The target is a DUF1858 domain-containing protein from Bacteria candidate phyla.

Target sequence: MEKISKDMHVEAVLTEYPGLTKVFIELGLPCLVCGQSYWGTIADLAEKHHVNVDTLIDKLNEELRKVNEKL

Starting nanobody, numbered sequentially along the chain: QVQLVESGGGSVQAGGSLRLSCAASGYTVSRWIHGWFRQAPGKEREGVAALSKYGRIPYYADSVKGRFTVSLDNAKNTVYLQMNSLKPEDTALYYCAAKRGGLGNYLKPDSYDYWGQGTQVTVSA

Here is the predicted structure of the unmutated complex.
């Protein structure tokens, strides 16, 4: 089963699973498709915006499991 | 058949510049993700630069930021690495790599499916 880790680039995650954008927004992270210049790893984004990376990863993987279970 | 052929390597004095080319065949370069990697003798292959689909977002290792620039040319189906202000530490065999998509870190070699043969870059003090 595919899992998201903090070392992955945000763009890779959102290109493969666009529906996960809502998780970033819910945690107050910037809109990545609106011309934001920050396109680093999930860990880099979380650190820059003072978001707990473990919480973000847990929520991303929780949402990913819901997508995979509906299939 | 997907093929990647690097060229443009050579010897240069510190402070000099080189441009590497990665000529691709069997796919359209703008639709794929590309990485530039390097390997010095006795070291692991490391990510240097990467370019997301459509050339939209470049990624760089900290050691090369501000000195190297990755780009693509759709007409020539080619990806480039412009290397400026070269240092002896940049001496290595440089590889081009490609992948169609998927999760991962674009600067990690295990993210990539296709590899070129490499081109040598040697920077003398």
């Amino acid at each position: 089963m595919e899992k998201i880790s903090k070392d992955m680039h945000v763009e890779a995650v959102l290109t493969e699973y666009p529906g996960l954008t809502k998780v970033f927004i819910e945690l107050g992270l910037p809109c990545l498709v609106c011309g934001q210049s920050y396109w680093g790893t999930i860990a880099d984004l979380a650190e820059k915006h003072h978001v707990n990376v473990d919480t973000l990863i847990d929520k991303l993987n929780e949402e990913l499991r819901k997508v995979n279970e509906k299939l | 058949q997907v093929q990647l052929v690097e060229s443009g390597g050579g010897s240069v004095q510190a402070g000099g510049s080189l441009r590497l080319s990665c000529a691709a065949s069997g796919y359209t370069v703008s639709r794929w993700i590309h990485g530039w990697f390097r390997q010095a003798p006795g070291k692991e292959r490391e990510g240097v630069a990467a370019l997301s689909k459509y050339g939209r977002i470049p990624y760089y290792a900290d050691s090369v930021k501000g000195r190297f620039t990755v780009s693509l040319d759709n007409a020539k189906n080619t990806v480039y690495l412009q290397m400026n202000s070269l240092k002896p530490e940049d001496t290595a065999l440089y590889y081009c790599a490609a992948k169609r998509g998927g999760l991962g870190n674009y600067l990690k070699p295990d993210s990539y499916d296709y590899w070129g043969q490499g081109t040598q870059v040697t920077v003398s003090a």

Every structure and binding effect described here is a computational prediction, not a measurement.

What is the expected effect of the nanobody mutation L103F on binding?

Result: It is expected to diminish binding greatly. In the template, the best design so far, L103 of CDR3 nestles among target residues E2, M8, V13, E16 and Y17. With phenylalanine, the complex cannot be modelled reliably. This partly hydrophobic pocket probably suits a branched side chain better than a larger, rigid ring.

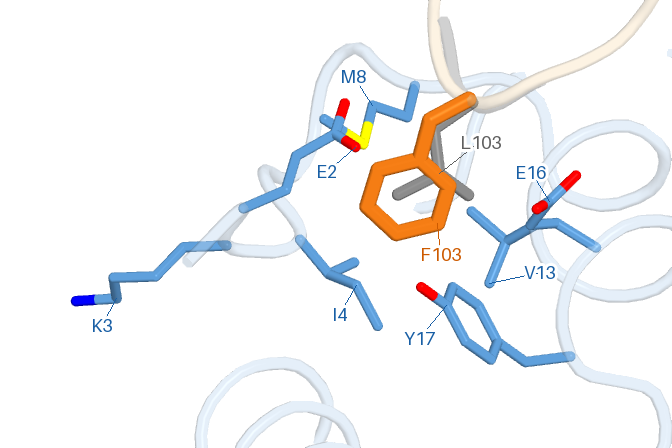
L103F near target M8, V13, E16 and Y17, with the old side chain gray, the new one orange and target residues blue. Only one of the repeated predictions is pictured each time, with dashes for its possible hydrogen bonds; the text goes by what most predictions agree on, which may be fewer bonds.

Is the N105S mutant worse at binding than the template?

Result: Yes, it is predicted to be far worse. N105 in CDR3 hydrogen-bonds to the backbone of target D7, and the mutant finds no dependable binding position. Serine can also form hydrogen bonds, but it may be too short to make this one.

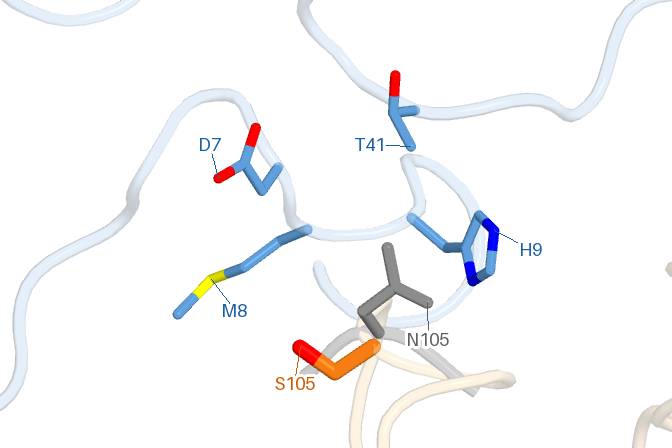
N105S laid onto the earlier design's pose, near target D7, M8, H9 and T41.

Consider I57V. Does it raise, lower or preserve binding?

Result: It raises predicted binding, and the mutant becomes the template. I57 in CDR2 rests against target E11, while valine touches both E11 and W39. Valine keeps the branched, hydrophobic character with one carbon fewer, which may let the loop settle a little differently in this design.

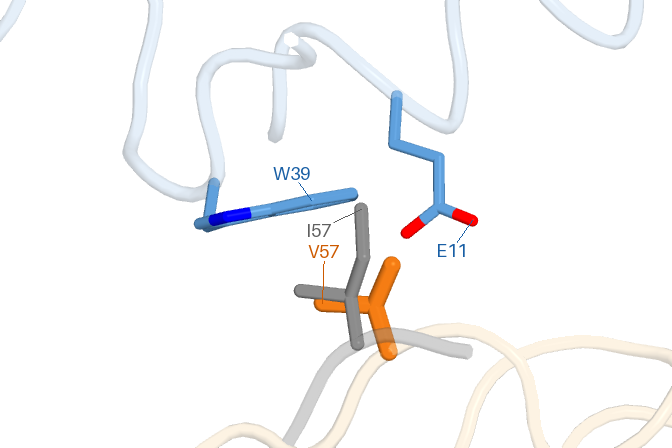
I57V beside target E11 and W39.

Would you keep G101S/D110S or drop it?

Result: Drop it; predicted binding suffers. In CDR3, position 101 only grazes target E16 as either glycine or serine, and position 110 has no lasting contact before or after. The contacts do not explain the loss.

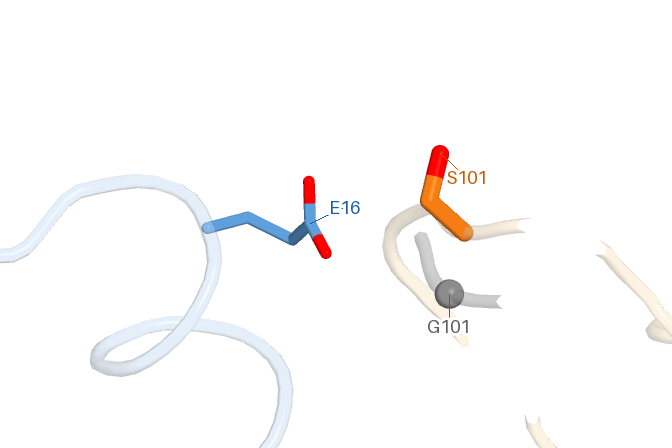
The G101S mutation of this pair, near target E16.

What should we expect from G102A/N105S?

Result: Binding is expected to fall sharply, and no reliable complex emerges. In the template, the backbone of G102 hydrogen-bonds to target E16, and N105 bonds to the backbone of target D7. N105S is already very damaging alone, so we cannot tell whether alanine at 102 adds to the harm.

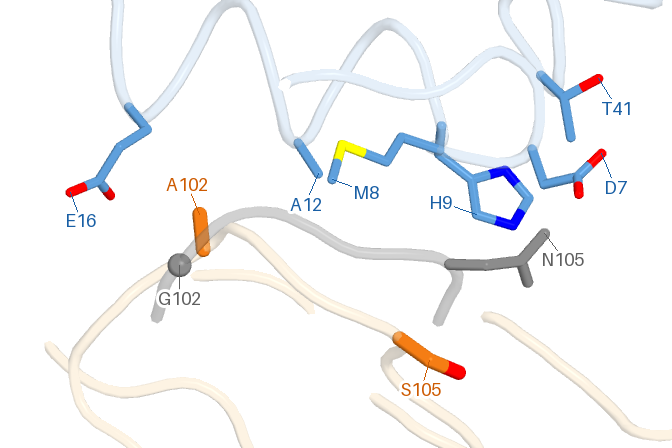
G102A/N105S with target D7, M8, H9, A12, E16 and T41.

Does G55A bind less well than the template?

Result: Yes, the prediction is worse. Neither glycine nor alanine at this CDR2 position keeps contact with the target. The neighbouring R56 gains a salt bridge to target E11, yet the design still loses ground. Perhaps the loop needs the backbone freedom of glycine.

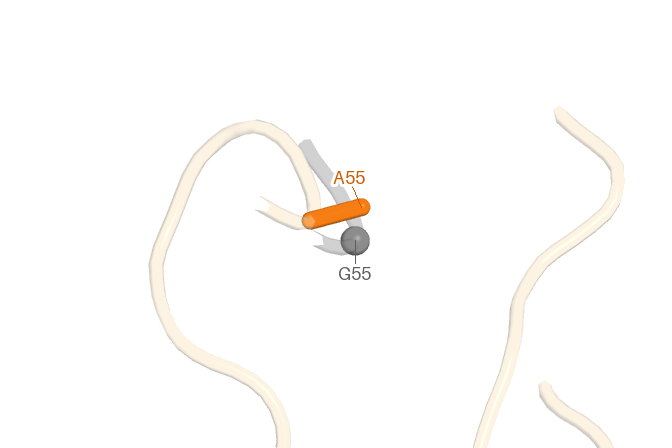
G55A, with no target residue close enough to be drawn.

Take Y59F/G104T. Does binding rise, fall or hold?

Result: Predicted binding falls steeply. In the template, Y59 of CDR2 lies against target H9 and W39 and hydrogen-bonds to E11, while G104 of CDR3 makes a backbone-to-backbone hydrogen bond with H9. Phenylalanine, lacking the hydroxyl, keeps only the H9 contact, and T104 loses its hold on the target.

The nanobody shifts, losing the bonds from S52 to target E11 and from N105 to target D7, along with L103's contact with target E16. New contacts, including a salt bridge from K53 to target E16 and Y54 resting on target T15, do not compensate. Either mutation could be responsible.

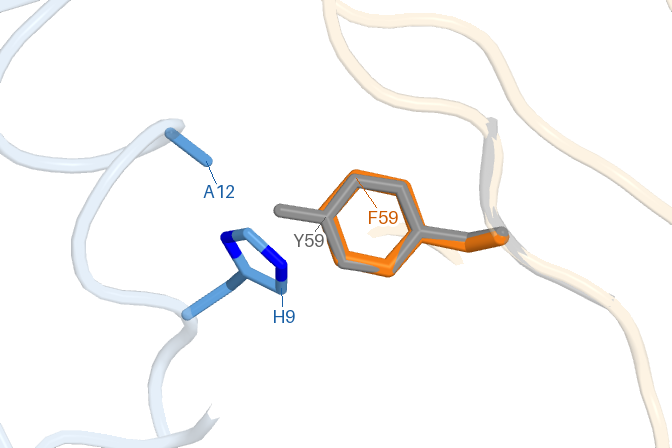
Y59F near target H9 and A12, with the old binder laid onto the new pose.

Is Y59W/G104F one to keep or to drop?

Result: Drop it; predicted binding suffers badly, with no trustworthy placement on the target. Tryptophan is larger than Y59 and lacks its hydroxyl for bonding to target E11. Phenylalanine adds bulk where G104 brings its backbone up to target H9. Crowding is plausible at either site.

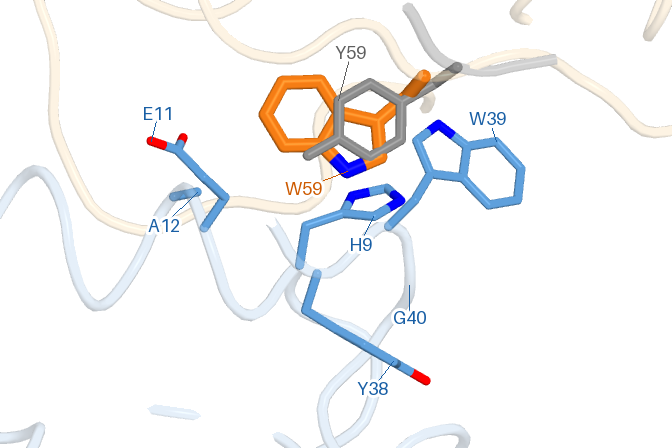
The Y59W mutation of this pair, among target H9, E11, Y38 and W39.

What is the expected effect of G101S on its own?

Result: It is expected to diminish binding, so the earlier loss with G101S/D110S need not involve D110S. Serine brushes target E16 just as glycine does. The cost may lie in the flexibility of CDR3, since the contacts offer no explanation.

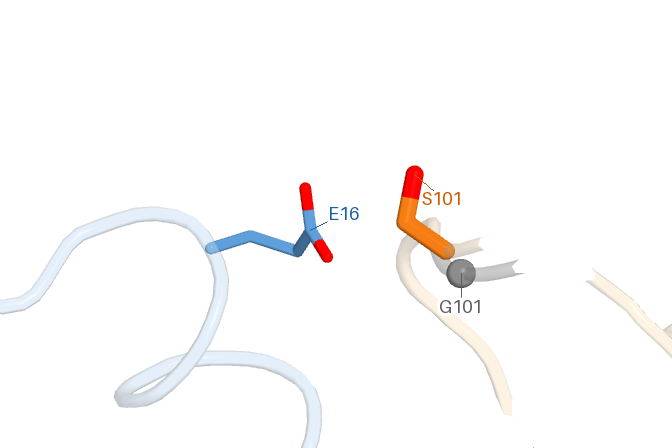
G101S alone, near target E16.

Is K53L/L107F a poorer binder than the template?

Result: Yes, far poorer in the prediction. K53 in CDR2 has no persistent target contact, and L107 in CDR3 only skims target H9, yet the mutant cannot be placed with confidence. Losing a positive charge near an acidic surface, or adding bulk near H9, could be the cause.

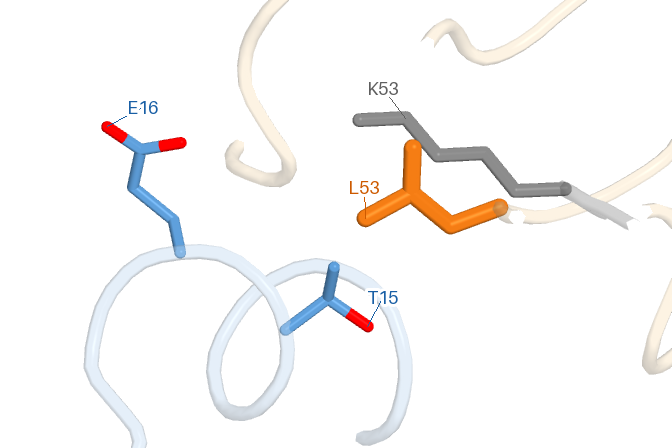
The K53L mutation of this pair, near target T15 and E16.

Consider R56F/L103A. Does it strengthen, weaken or preserve binding?

Result: It greatly weakens predicted binding, leaving no credible complex. R56 makes only glancing contact with target E11, whereas L103 fills the pocket around target M8, V13 and Y17. Alanine would leave much of that space empty, which makes it the likelier culprit, although R56F also removes a positive charge.

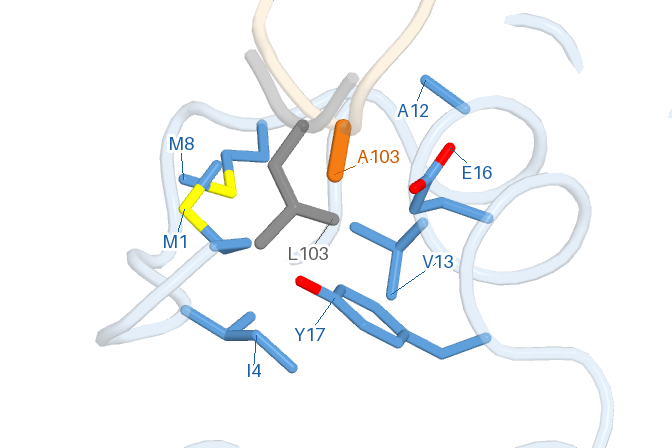
The L103A mutation of this pair, facing target I4, M8, V13, E16 and Y17.

Would you keep K53E/R56K?

Result: Drop it; modelled binding declines. E53 now brushes target T15, K56 loses arginine's slight touch on target E11, and Y106 gains a hydrogen bond to the backbone of target A12. A negative charge near the target's E11 and E16 may be unwelcome, but the two mutations are not tested separately.

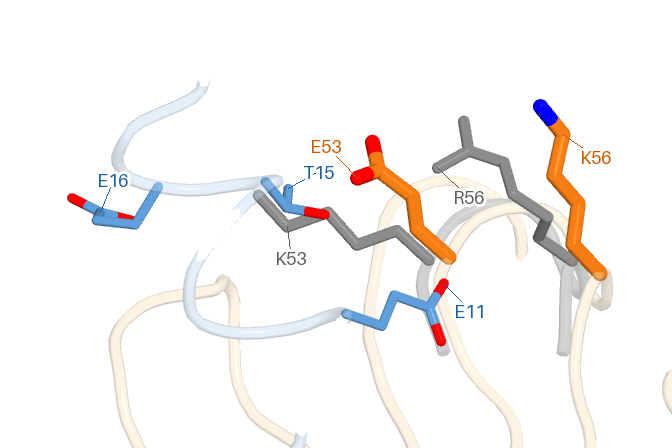
K53E/R56K near target E11, T15 and E16.

What do you expect G101S/S111Y to do to binding?

Result: It is expected to enhance binding greatly, and this mutant becomes the template. S101 still only grazes target E16, and position 111 in CDR3 has no lasting target contact as serine or tyrosine. Because G101S alone is unfavorable, S111Y makes the difference, at least alongside S101. The contacts do not show why, though the aromatic ring might brace the loop in its binding shape.

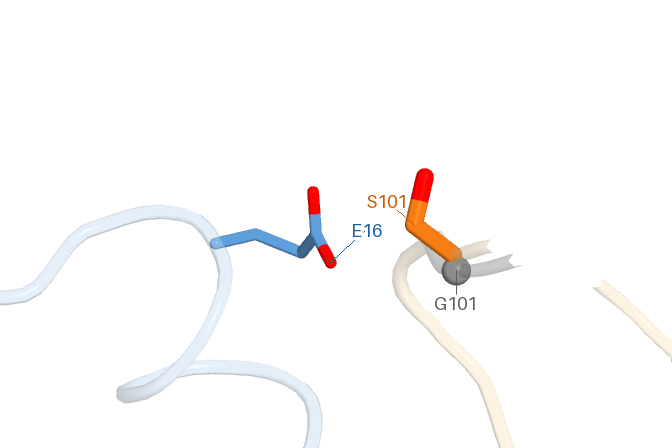
The G101S mutation of this pair, beside target E16.

Is L103P worse at binding than the new template?

Result: Yes, it is predicted to be worse. Proline touches the same target residues as leucine: E2, M8, V13, E16 and Y17. Its compact ring probably fills the pocket less fully, and it also constrains the backbone. Touching the same neighbours does not guarantee an equally good fit.

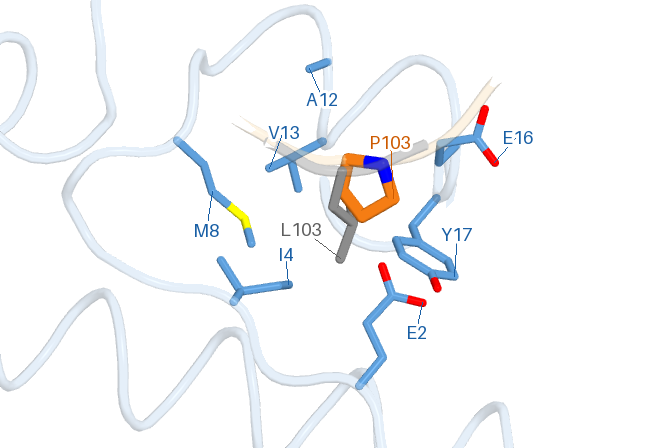
L103P among target E2, M8, V13, E16 and Y17.

Now take Y59F/G102P. Does it raise, lower or preserve binding?

Result: It lowers predicted binding by a wide margin. F59 lies against target H9, E11 and W39 but cannot make tyrosine's hydrogen bond to E11. P102 rests on target T15 and E16, but the backbone bond to E16 disappears, plausibly because proline has no amide hydrogen to donate.

Elsewhere, S52 loses its bond to target E11, and Y106 gains one while losing its packing against target H9. Both mutations trade a hydrogen bond for mere contact, and their shares of the loss are unknown.

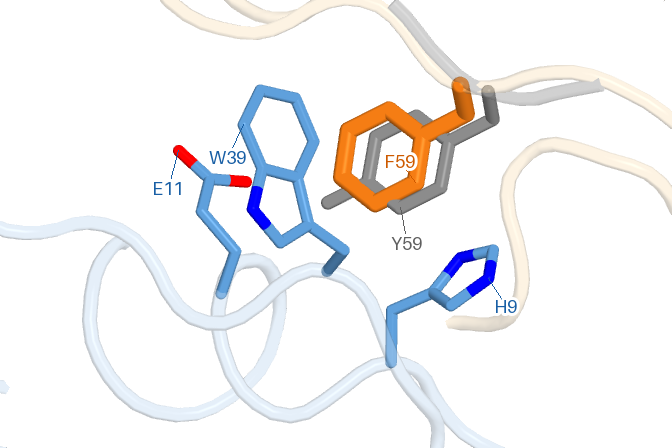
The Y59F mutation of this pair, with target H9, E11 and W39.

Would you keep or drop V57I, which restores the original residue?

Result: Either way; predicted binding hardly shifts, so the template retains valine. Here V57 touches only target E11, while isoleucine also reaches S37 and W39 with no clear benefit. Valine's earlier advantage therefore seems to depend on the rest of the design.

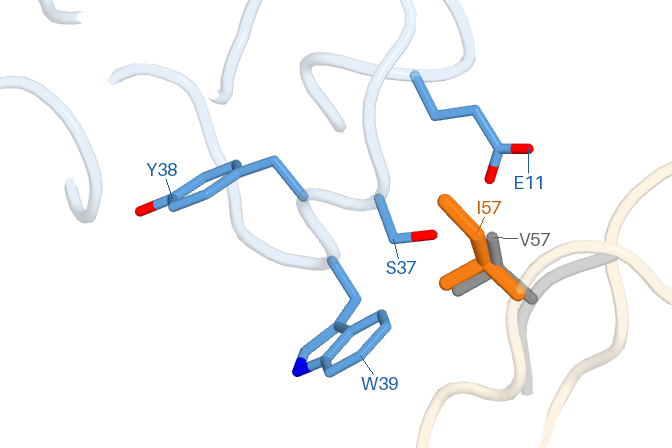
V57I near target E11, S37 and W39.

What is the expected effect of L103F/G104F?

Result: It is expected to diminish binding severely, and the model gives no convincing complex. The rings replace the leucine in the pocket around target M8 and V13, and the glycine whose backbone pairs with target H9. L103F is very damaging in the starting design, so G104F cannot be judged separately.

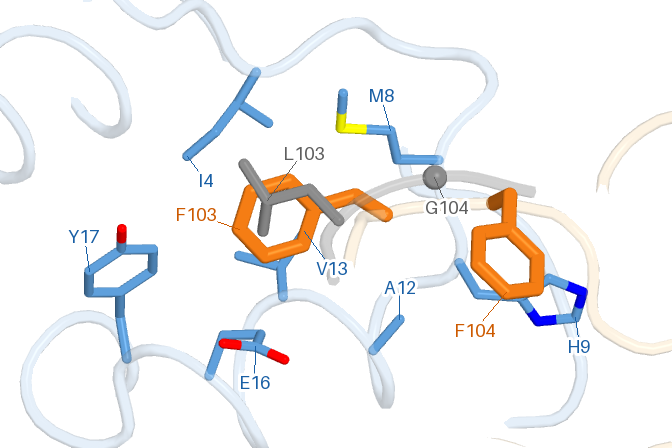
L103F/G104F with target M8, H9, A12, V13, E16 and Y17.

The best design overall carries I57V/G101S/S111Y. It has a confidently modelled interface and is predicted to bind far better than the starting nanobody.

Final sequence: QVQLVESGGGSVQAGGSLRLSCAASGYTVSRWIHGWFRQAPGKEREGVAALSKYGRVPYYADSVKGRFTVSLDNAKNTVYLQMNSLKPEDTALYYCAAKRSGLGNYLKPDYYDYWGQGTQVTVSA

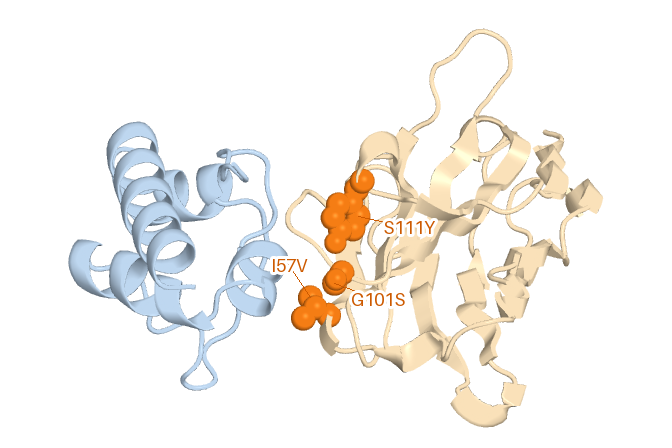
The final complex, with the target pale blue, the binder pale orange and the side chains that differ from the start as orange spheres.

So what does this target want from a binder? The predictions favor a CDR3 that lies close along the target's D7 to Y17 stretch. Leucine at 103 fills the pocket formed by target E2, M8, V13, E16 and Y17, where phenylalanine and proline both do worse. The flanking G102 and G104 make backbone hydrogen bonds to target E16 and H9, and every mutant replacing either fares badly, though always with a second mutation. Position 105 favors asparagine over serine for bonding to the backbone of target D7. Y106 bonds through its backbone to target H9 and rests on H9 and A12.

In CDR2, the favored arrangement has the hydroxyls of S52 and Y59 bonding to target E11, the Y59 ring against target H9 and W39, and valine or isoleucine at 57. Away from the interface, the predictions favor glycine at 55 and tyrosine at 111, the latter tested only with S101. They argue against adding bulk at the tip of CDR3, giving up its hydrogen bonds and, more tentatively, removing positive charge near the target's glutamates.